User: What surface does this minibinder cover on its target, a TlpA family protein disulfide reductase from a Chloroflexota bacterium?

Target: MAGDALSIDFRQSKTVLVFWAAWCGPCRQEQPGLNALAAKYADQGIRFVGVDLLDHDRALARAFVAEFKVSYPSLYDDAGSLAAAYQIDSPPSFVLVDQRGVVVNRYPGEASQAKLENLVQTLATSSGAATASP

Starting binder: DENVILFLDKEAYEKFKEEYPDYPSIVIKKDDDKFSALVFVDEETAKKVKKENKKVKILELLN

Predicted starting complex, target first:
């Protein structure tokens, strides 16, 4: 109870999980727009976290992060543990988590910048009480 | 000071918080059955936790 009585619980931070791979063409095409969205929504309690999947060569994953100047933390999930847990079978994929830790949306596959922004904006305005689906 | 991430199931996360209540974490809940926690920690704490529970996964930050 002490120290985590919801003080840094997800009631104060909403999360966009971005599943990507260095070999993924659409992921590379979308990354600059994702950086821009992360910057645009930073003051609205939105945290972006990248999850690299299925890159067996760590150097290629690091090269992706350097090439695109990925502006938010990105994890190396070589064994696919997160991907398996949330049934992400191919990049790109997006998982939207409200401030209570609840997955409120999941978007498999490539998305236009307008679609990505709609997903993030809907998360930013959500009450977190709720909703099973959009 | 955080260089690694613990990937924890519900039982492991609840035990972790009892001993280490102040680390930044992301809880992800899907349906009634699916719970994961990503905990941003230092390597030394991660090693202690993995020594106590060999099923814990440690993930690397790329940046």
């Amino acid at each position: 109870m002490a120290g985590d009585a919801l003080s840094i619980d997800f009631r104060q931070s909403k999360t966009v999980l971005v599943f990507w791979a260095a070999w993924c063409g659409p992921c590379r095409q979308e990354q600059p727009g994702l950086n821009a969205l992360a910057a645009k929504y930073a003051d609205q309690g939105i945290r972006f976290v990248g999850v690299d999947l299925l890159d067996h060569d760590r150097a290629l994953a690091r090269a992706f992060v350097a090439e695109f100047k990925v502006s938010y933390p990105s994890l190396y999930d070589d064994a696919g543990s997160l991907a398996a847990a949330y049934q992400i079978d191919s990049p790109p994929s997006f998982v939207l988590v409200d401030q209570r830790g609840v997955v409120v949306n999941r978007y498999p596959g490539e998305a236009s910048q307008a679609k990505l922004e709609n997903l993030v904006q809907t998360l930013a305005t959500s009450s977190g009480a709720a909703t099973a689906s959009p | 000071d955080e260089n690694v991430i613990l990937f924890l199931d519900k039982e492991a996360y609840e035990k972790f918080k009892e001993e280490y209540p102040d680390y930044p974490s992301i809880v992800i809940k899907k349906d009634d059955d699916k719970f994961s926690a990503l905990v941003f920690v230092d390597e030394e704490t991660a090693k202690k936790v993995k020594k106590e529970n060999k099923k814990v996964k440690i993930l690397e930050l790329l940046n």

Reply: It covers a largely nonpolar patch that includes target L75, L82, Y86 and V97. Binder E60 and L62 make backbone hydrogen bonds with the target strand at Y76 and S74, and binder K29 does so with the loop at G101 and V103. All structures and effects here are computed predictions, judged at the interface, and none is measured. Each variant is compared with the template, the best design so far.

User: What does F7->Y do?

Reply: It ranks far lower. F7, in the binder's first strand, has no steady target contact. Tyrosine reaches target S81 and L82, but the binder shifts, losing contacts with target F10, V97 and G101, which may outweigh the gain.

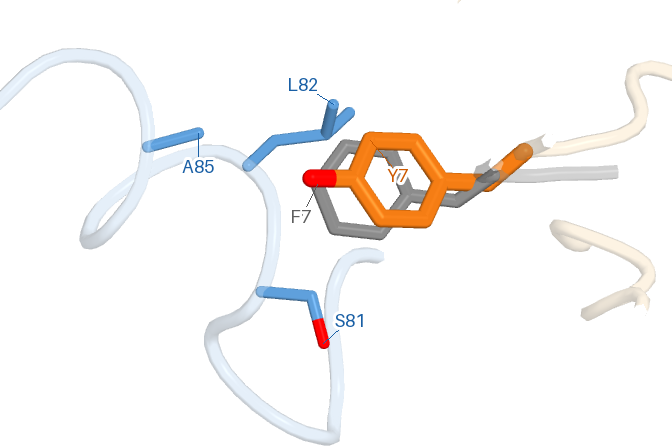
F7->Y near target S81, L82 and A85, with the old side chain gray, the new one orange and target residues blue. The close-ups each come from a single predicted structure, whose polar contacts are dashed; the text counts only contacts that most of the models share.

User: And L59->V?

Reply: Predicted binding is improved. Leucine in the binder's fourth strand touches target L75, while valine touches both L75 and L82. A compact side chain that favors strands plausibly fits these leucines better. This variant becomes the template.

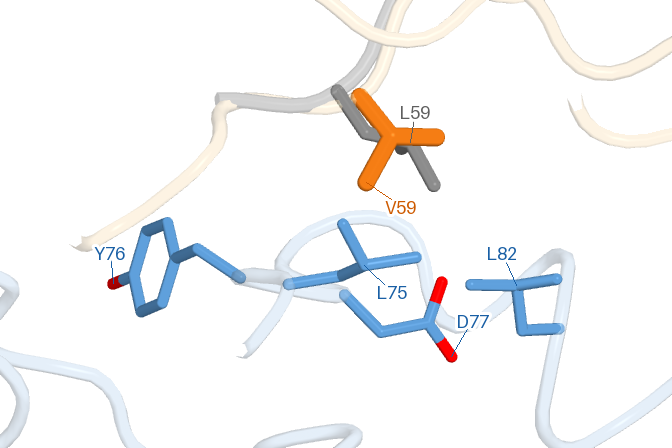
L59->V beside target L75, Y76, D77 and L82.

User: What about D22->I?

Reply: It is expected to reduce affinity sharply. Neither residue at this loop position holds a target contact, so the cause is unclear. Elsewhere the first strand rearranges: binder V4 leaves target L75 and binder L6 leaves target S81 and L82, with binder I5 and F7 taking over.

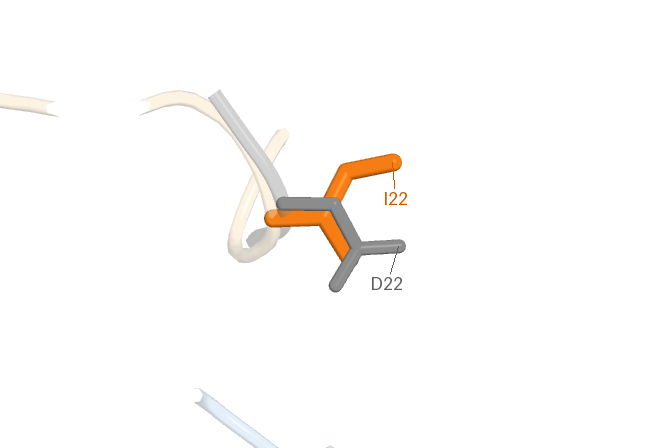
D22->I, with the old binder laid onto the new pose and no target residue close enough to draw.

User: How does L61->Q fare?

Reply: It ranks much lower. Leucine in the binder's last loop rests on target P73. Glutamine touches target L75 instead, the binder moves, and its V4 and L6 contacts go. A polar amide may suit this nonpolar spot poorly.

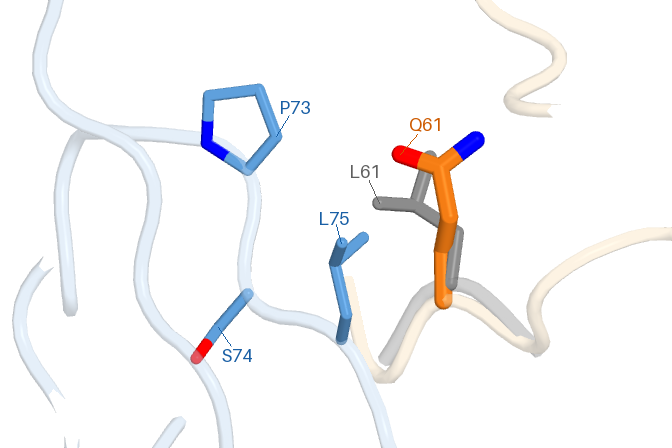
L61->Q beside target P73, S74 and L75.

User: And E2->F?

Reply: Predicted binding is reduced. Neither side chain, at the start of the first strand, steadily touches the target. Binder V4 and L6 again lose their contacts as F7 moves in, suggesting an indirect effect.

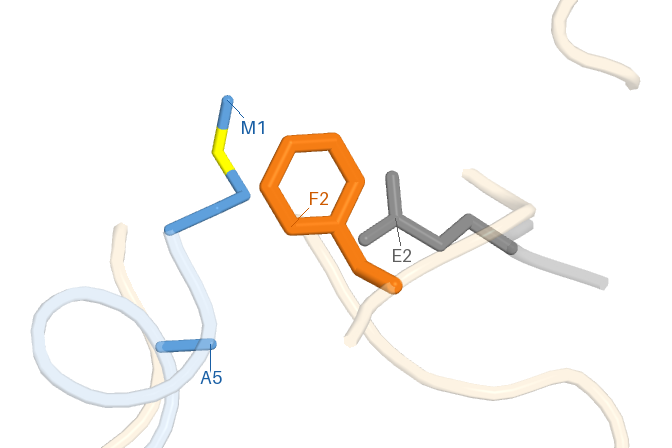
E2->F near target M1 and A5, with the old binder laid onto the new pose.

User: What happens with L61->V?

Reply: It is predicted to destabilize the complex greatly. Valine keeps the contact with target P73, yet the binder shifts and its V4 and L6 lose their hold. Since glutamine also loses, leucine's length and shape probably matter along with its hydrophobicity.

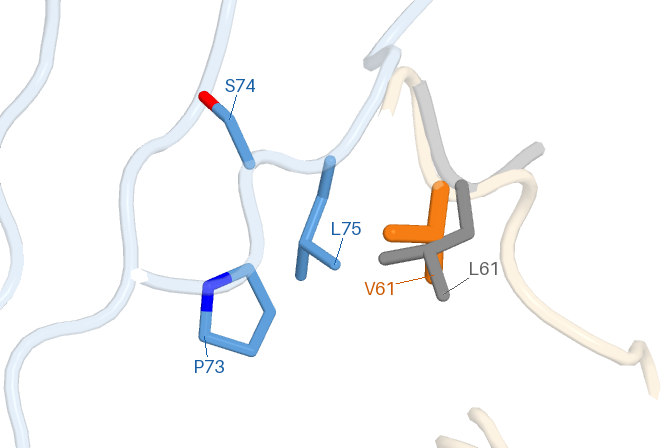
L61->V beside target P73, S74 and L75.

User: What about L38->K?

Reply: It ranks far lower. Leucine in the binder's third strand lies against target L82, whereas with lysine no reliable binding arrangement emerges. Burying a charge on this nonpolar patch is a likely cost.

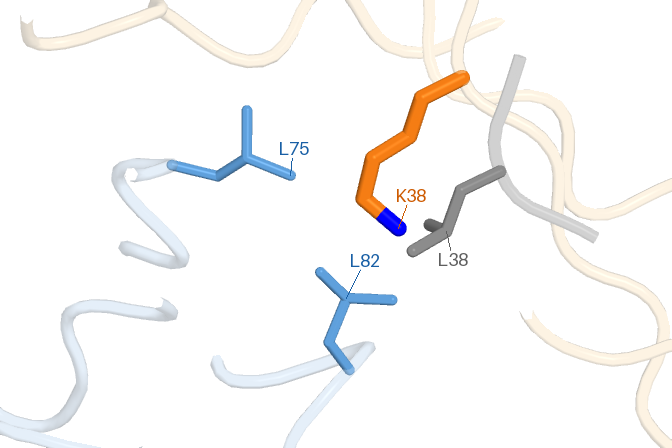
L38->K near target L75 and L82.

User: And N63->L?

Reply: It is expected to reduce affinity. The binder's terminal asparagine touches target V65 and P73 and hydrogen-bonds to the backbone of V70, Y72 and S74. Leucine's side chain cannot form such bonds and finds no steady contact. Neighboring binder L62 also loses its hydrogen bond to target R62.

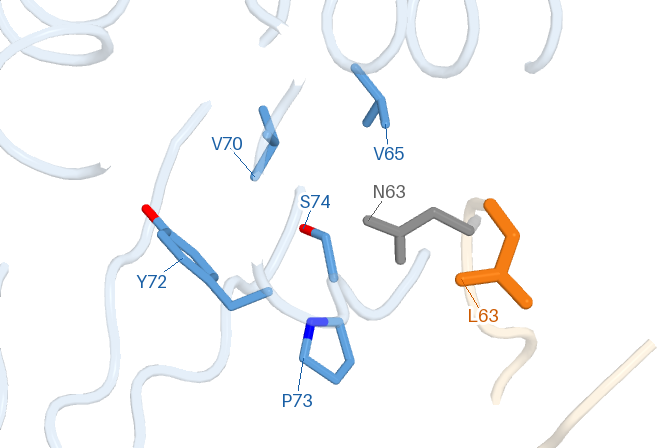
N63->L beside target V65, V70, Y72, P73 and S74.

User: What does E2->Y do?

Reply: It ranks lower. Like the glutamate, tyrosine has no lasting target contact. Both aromatic substitutions here lose ground, and direct contacts do not explain why.

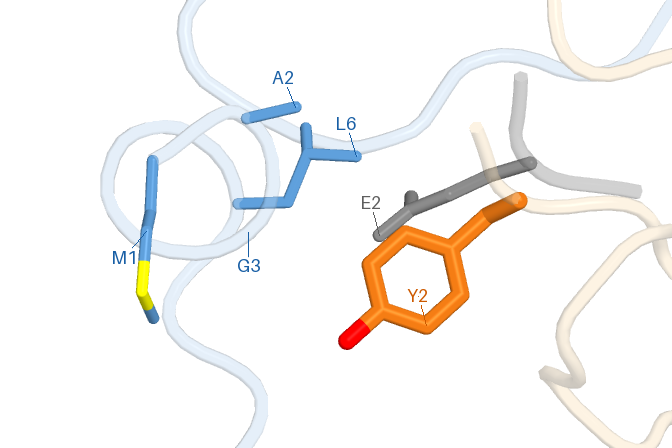
E2->Y near target M1, A2, G3 and L6.

User: How about F40->L?

Reply: Predicted binding is strongly reduced. The phenylalanine in the third strand meets target P73, while leucine meets target F10 instead, and the binder's V4 and L6 contacts disappear. Aromatic rings pack well against proline, which may be what leucine lacks.

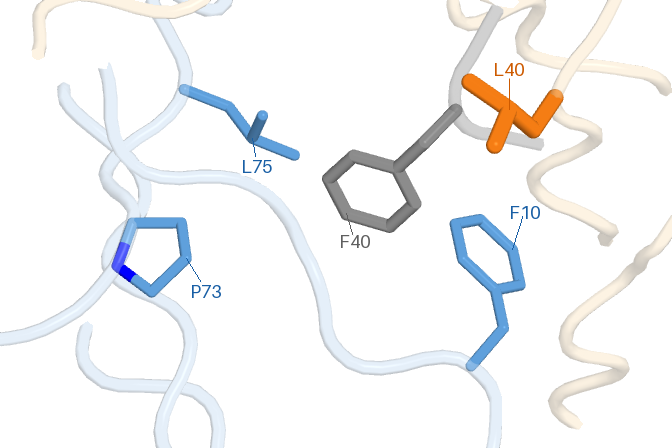
F40->L near target F10, P73 and L75.

User: And L8->E?

Reply: It is predicted to destabilize the complex. This loop leucine only grazes target A85, and glutamate makes no steady contact. Binder K57 gains a hydrogen bond to target S81 and binder I26 leaves target R47, but neither clearly explains the result.

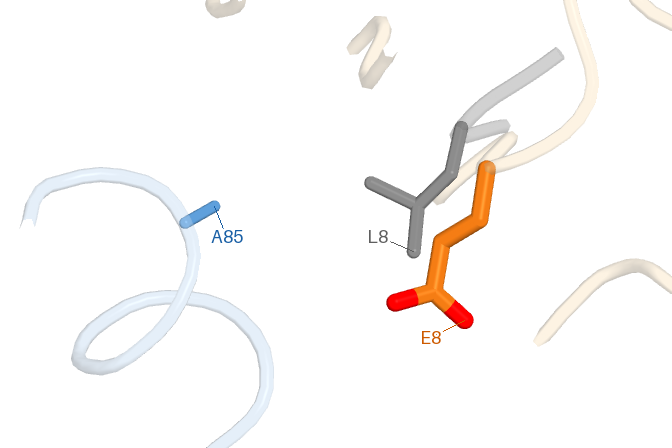
L8->E near target A85.

User: What happens with S25->R?

Reply: It ranks lower. Serine in the second strand just brushes target R47. Arginine forms a salt bridge with target D9 and a backbone hydrogen bond with R11, packing against both. These gains leave the drop unexplained, and show that added contacts need not raise a design's rank.

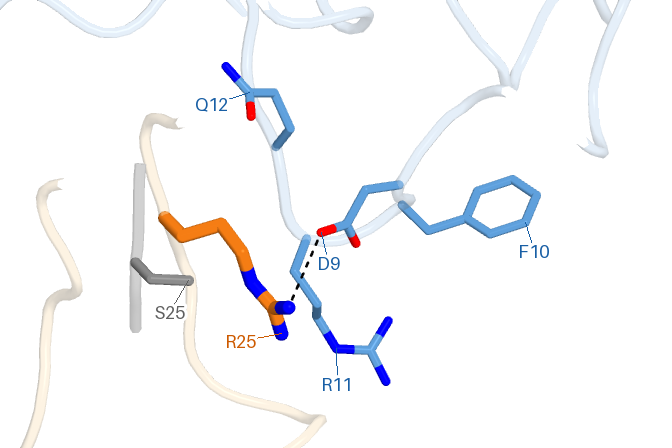
S25->R beside target D9, F10, R11 and Q12.

User: What about I28->N?

Reply: Predicted binding is reduced. This second-strand isoleucine lies against target Y86 and V97. Asparagine keeps Y86 and hydrogen-bonds to the target backbone at A85, but loses V97 as the binder shifts and its first strand rearranges. The new bond apparently cannot replace the nonpolar packing.

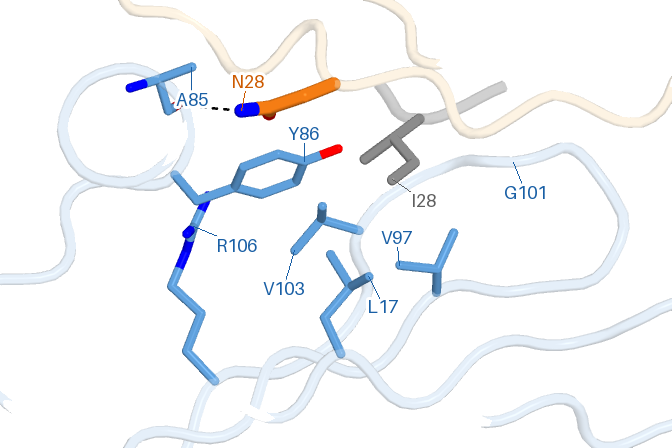
I28->N among target residues including A85, Y86 and V97.

User: And K29->N?

Reply: It ranks much lower. Lysine, also in the second strand, touches target G101 and pairs with its backbone. With asparagine, the predicted placement becomes uncertain. Asparagine favors strands less, which might disturb that pairing.

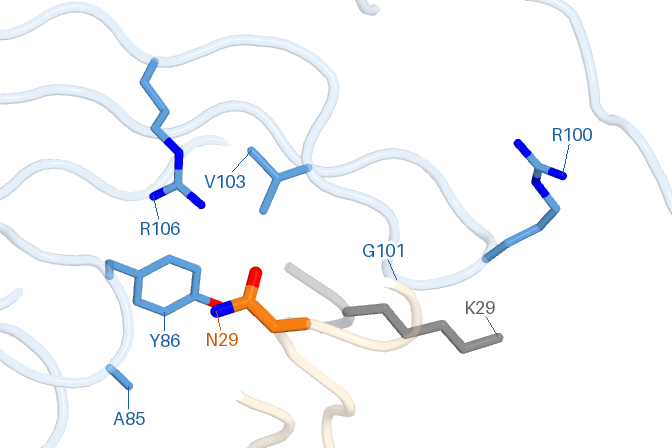
K29->N near target residues including R100, G101 and V103.

User: How does L38->F fare?

Reply: It is expected to reduce affinity, though less than lysine there. Phenylalanine keeps leucine's contact with target L82 and adds L17 and L75, but binder L6 loses target S81. The ring may crowd a site that prefers a medium-sized nonpolar group.

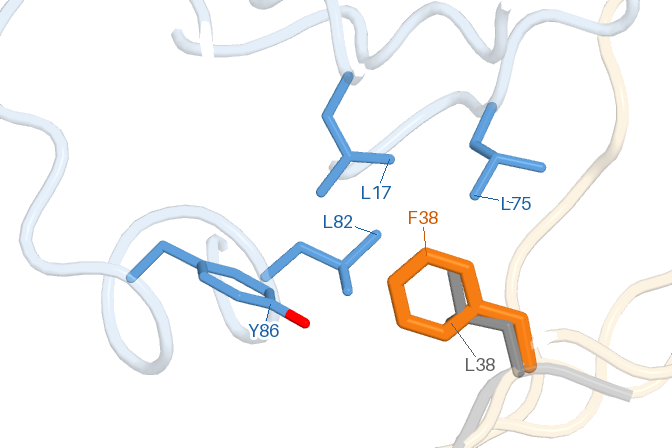
L38->F among target L17, L75, L82 and Y86.

User: What does D31->L do?

Reply: It is predicted to stabilize the complex. The loop aspartate has no steady contact, whereas leucine packs against target Y86. Binder I26, I28 and D32 gain contacts with target V49, V103 and Q87, respectively, and binder K30 no longer sits near the like-charged target R106. Together these may outweigh the lost hydrogen bond from binder S36 to target Y86. This variant is the new template.

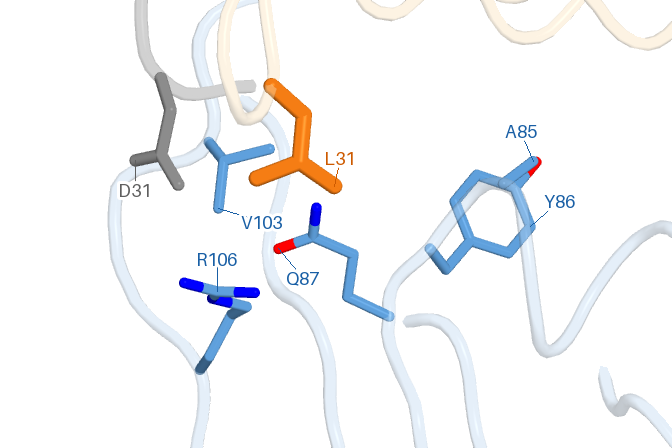
D31->L near target A85, Y86, Q87, V103 and R106.

User: What about L8->M?

Reply: Predicted binding is greatly reduced. Methionine loses the loop leucine's light touch on target A85, and binder V4 and L6 give up their contacts while I5 and F7 move in. Since charged and nonpolar replacements both rank lower, leucine's shape may help position the binder, though its own contact is too faint to explain the drop.

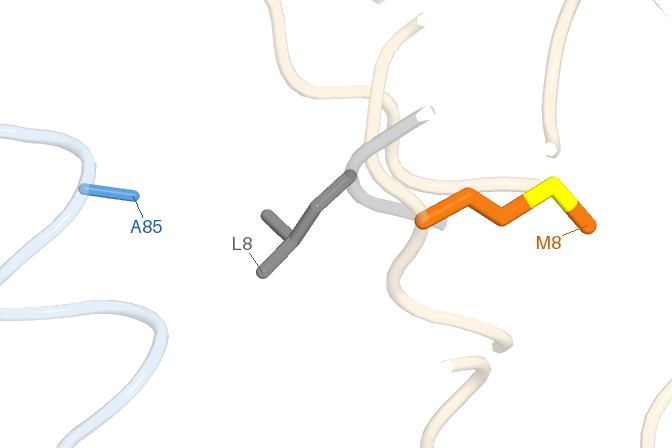
L8->M near target A85.

User: And K30->T?

Reply: It ranks higher and is carried forward. Lysine in the second strand skims target G101, while threonine lightly touches target V103 and R106. Binder K29 gains a backbone hydrogen bond with target V103, and the bond from binder S36 to target Y86 returns. Threonine's preference for strands and lack of charge may help. However, binder L31 loses target Y86, and the added I26 and I28 contacts also go.

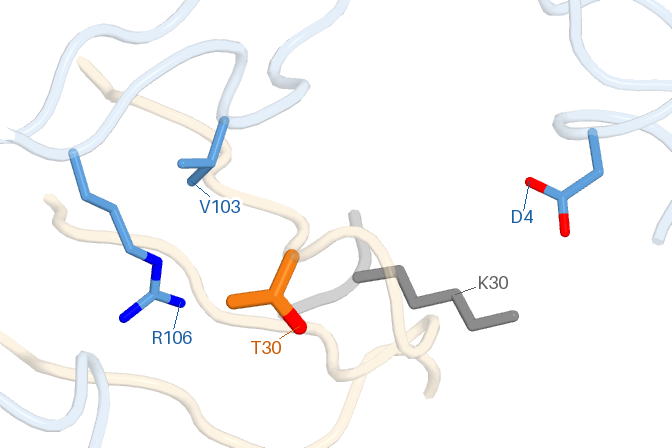
K30->T near target D4, V103 and R106.

User: Which design ranks highest overall?

Reply: The one carrying K30->T/D31->L/L59->V. It ranks far higher than the starting binder, and its interface is predicted with confidence.

Final binder: DENVILFLDKEAYEKFKEEYPDYPSIVIKTLDDKFSALVFVDEETAKKVKKENKKVKIVELLN

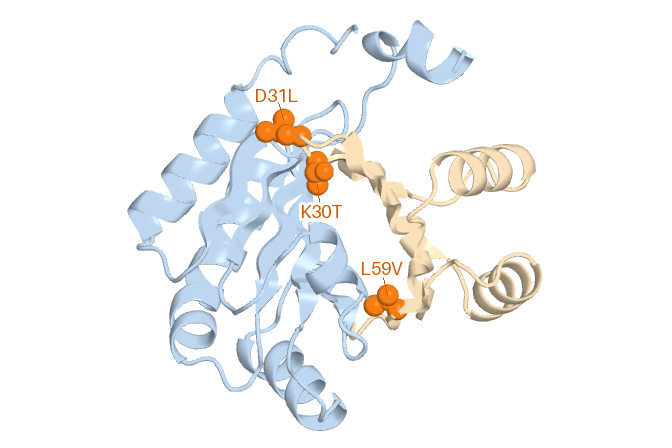
The whole final complex, with the target pale blue, the binder pale orange and the side chains that differ from the start as orange spheres.

User: What does this target want from a binder?

Reply: The predictions favor well-fitted nonpolar side chains over target P73, L75, L82, Y86 and V97. In the binder, that means compact valine at 59, leucine at 38 and 61, an aromatic ring at 40 and isoleucine at 28. Leucine also outranks aspartate at 31, although its direct contact does not last.

Polar contacts hold both ends of this patch. At one, binder K29 pairs with the target backbone at G101 and V103, with uncharged threonine preferred beside it at 30. At the other, binder N63 supplies an amide for the target backbone. Binder E60 and L62, never varied, pair with the target strand, with E60 forming salt bridges to target R58 and R62, and L62 packing among W20, A61 and V65.

The predictions disfavor charged or polar replacements on the nonpolar patch, extra bulk at binder 38, and asparagine in the second strand. They also argue for care at binder 2, 7, 8, 22 and 25, where the original residues barely reach the target, if at all, yet every substitution tried ranks lower.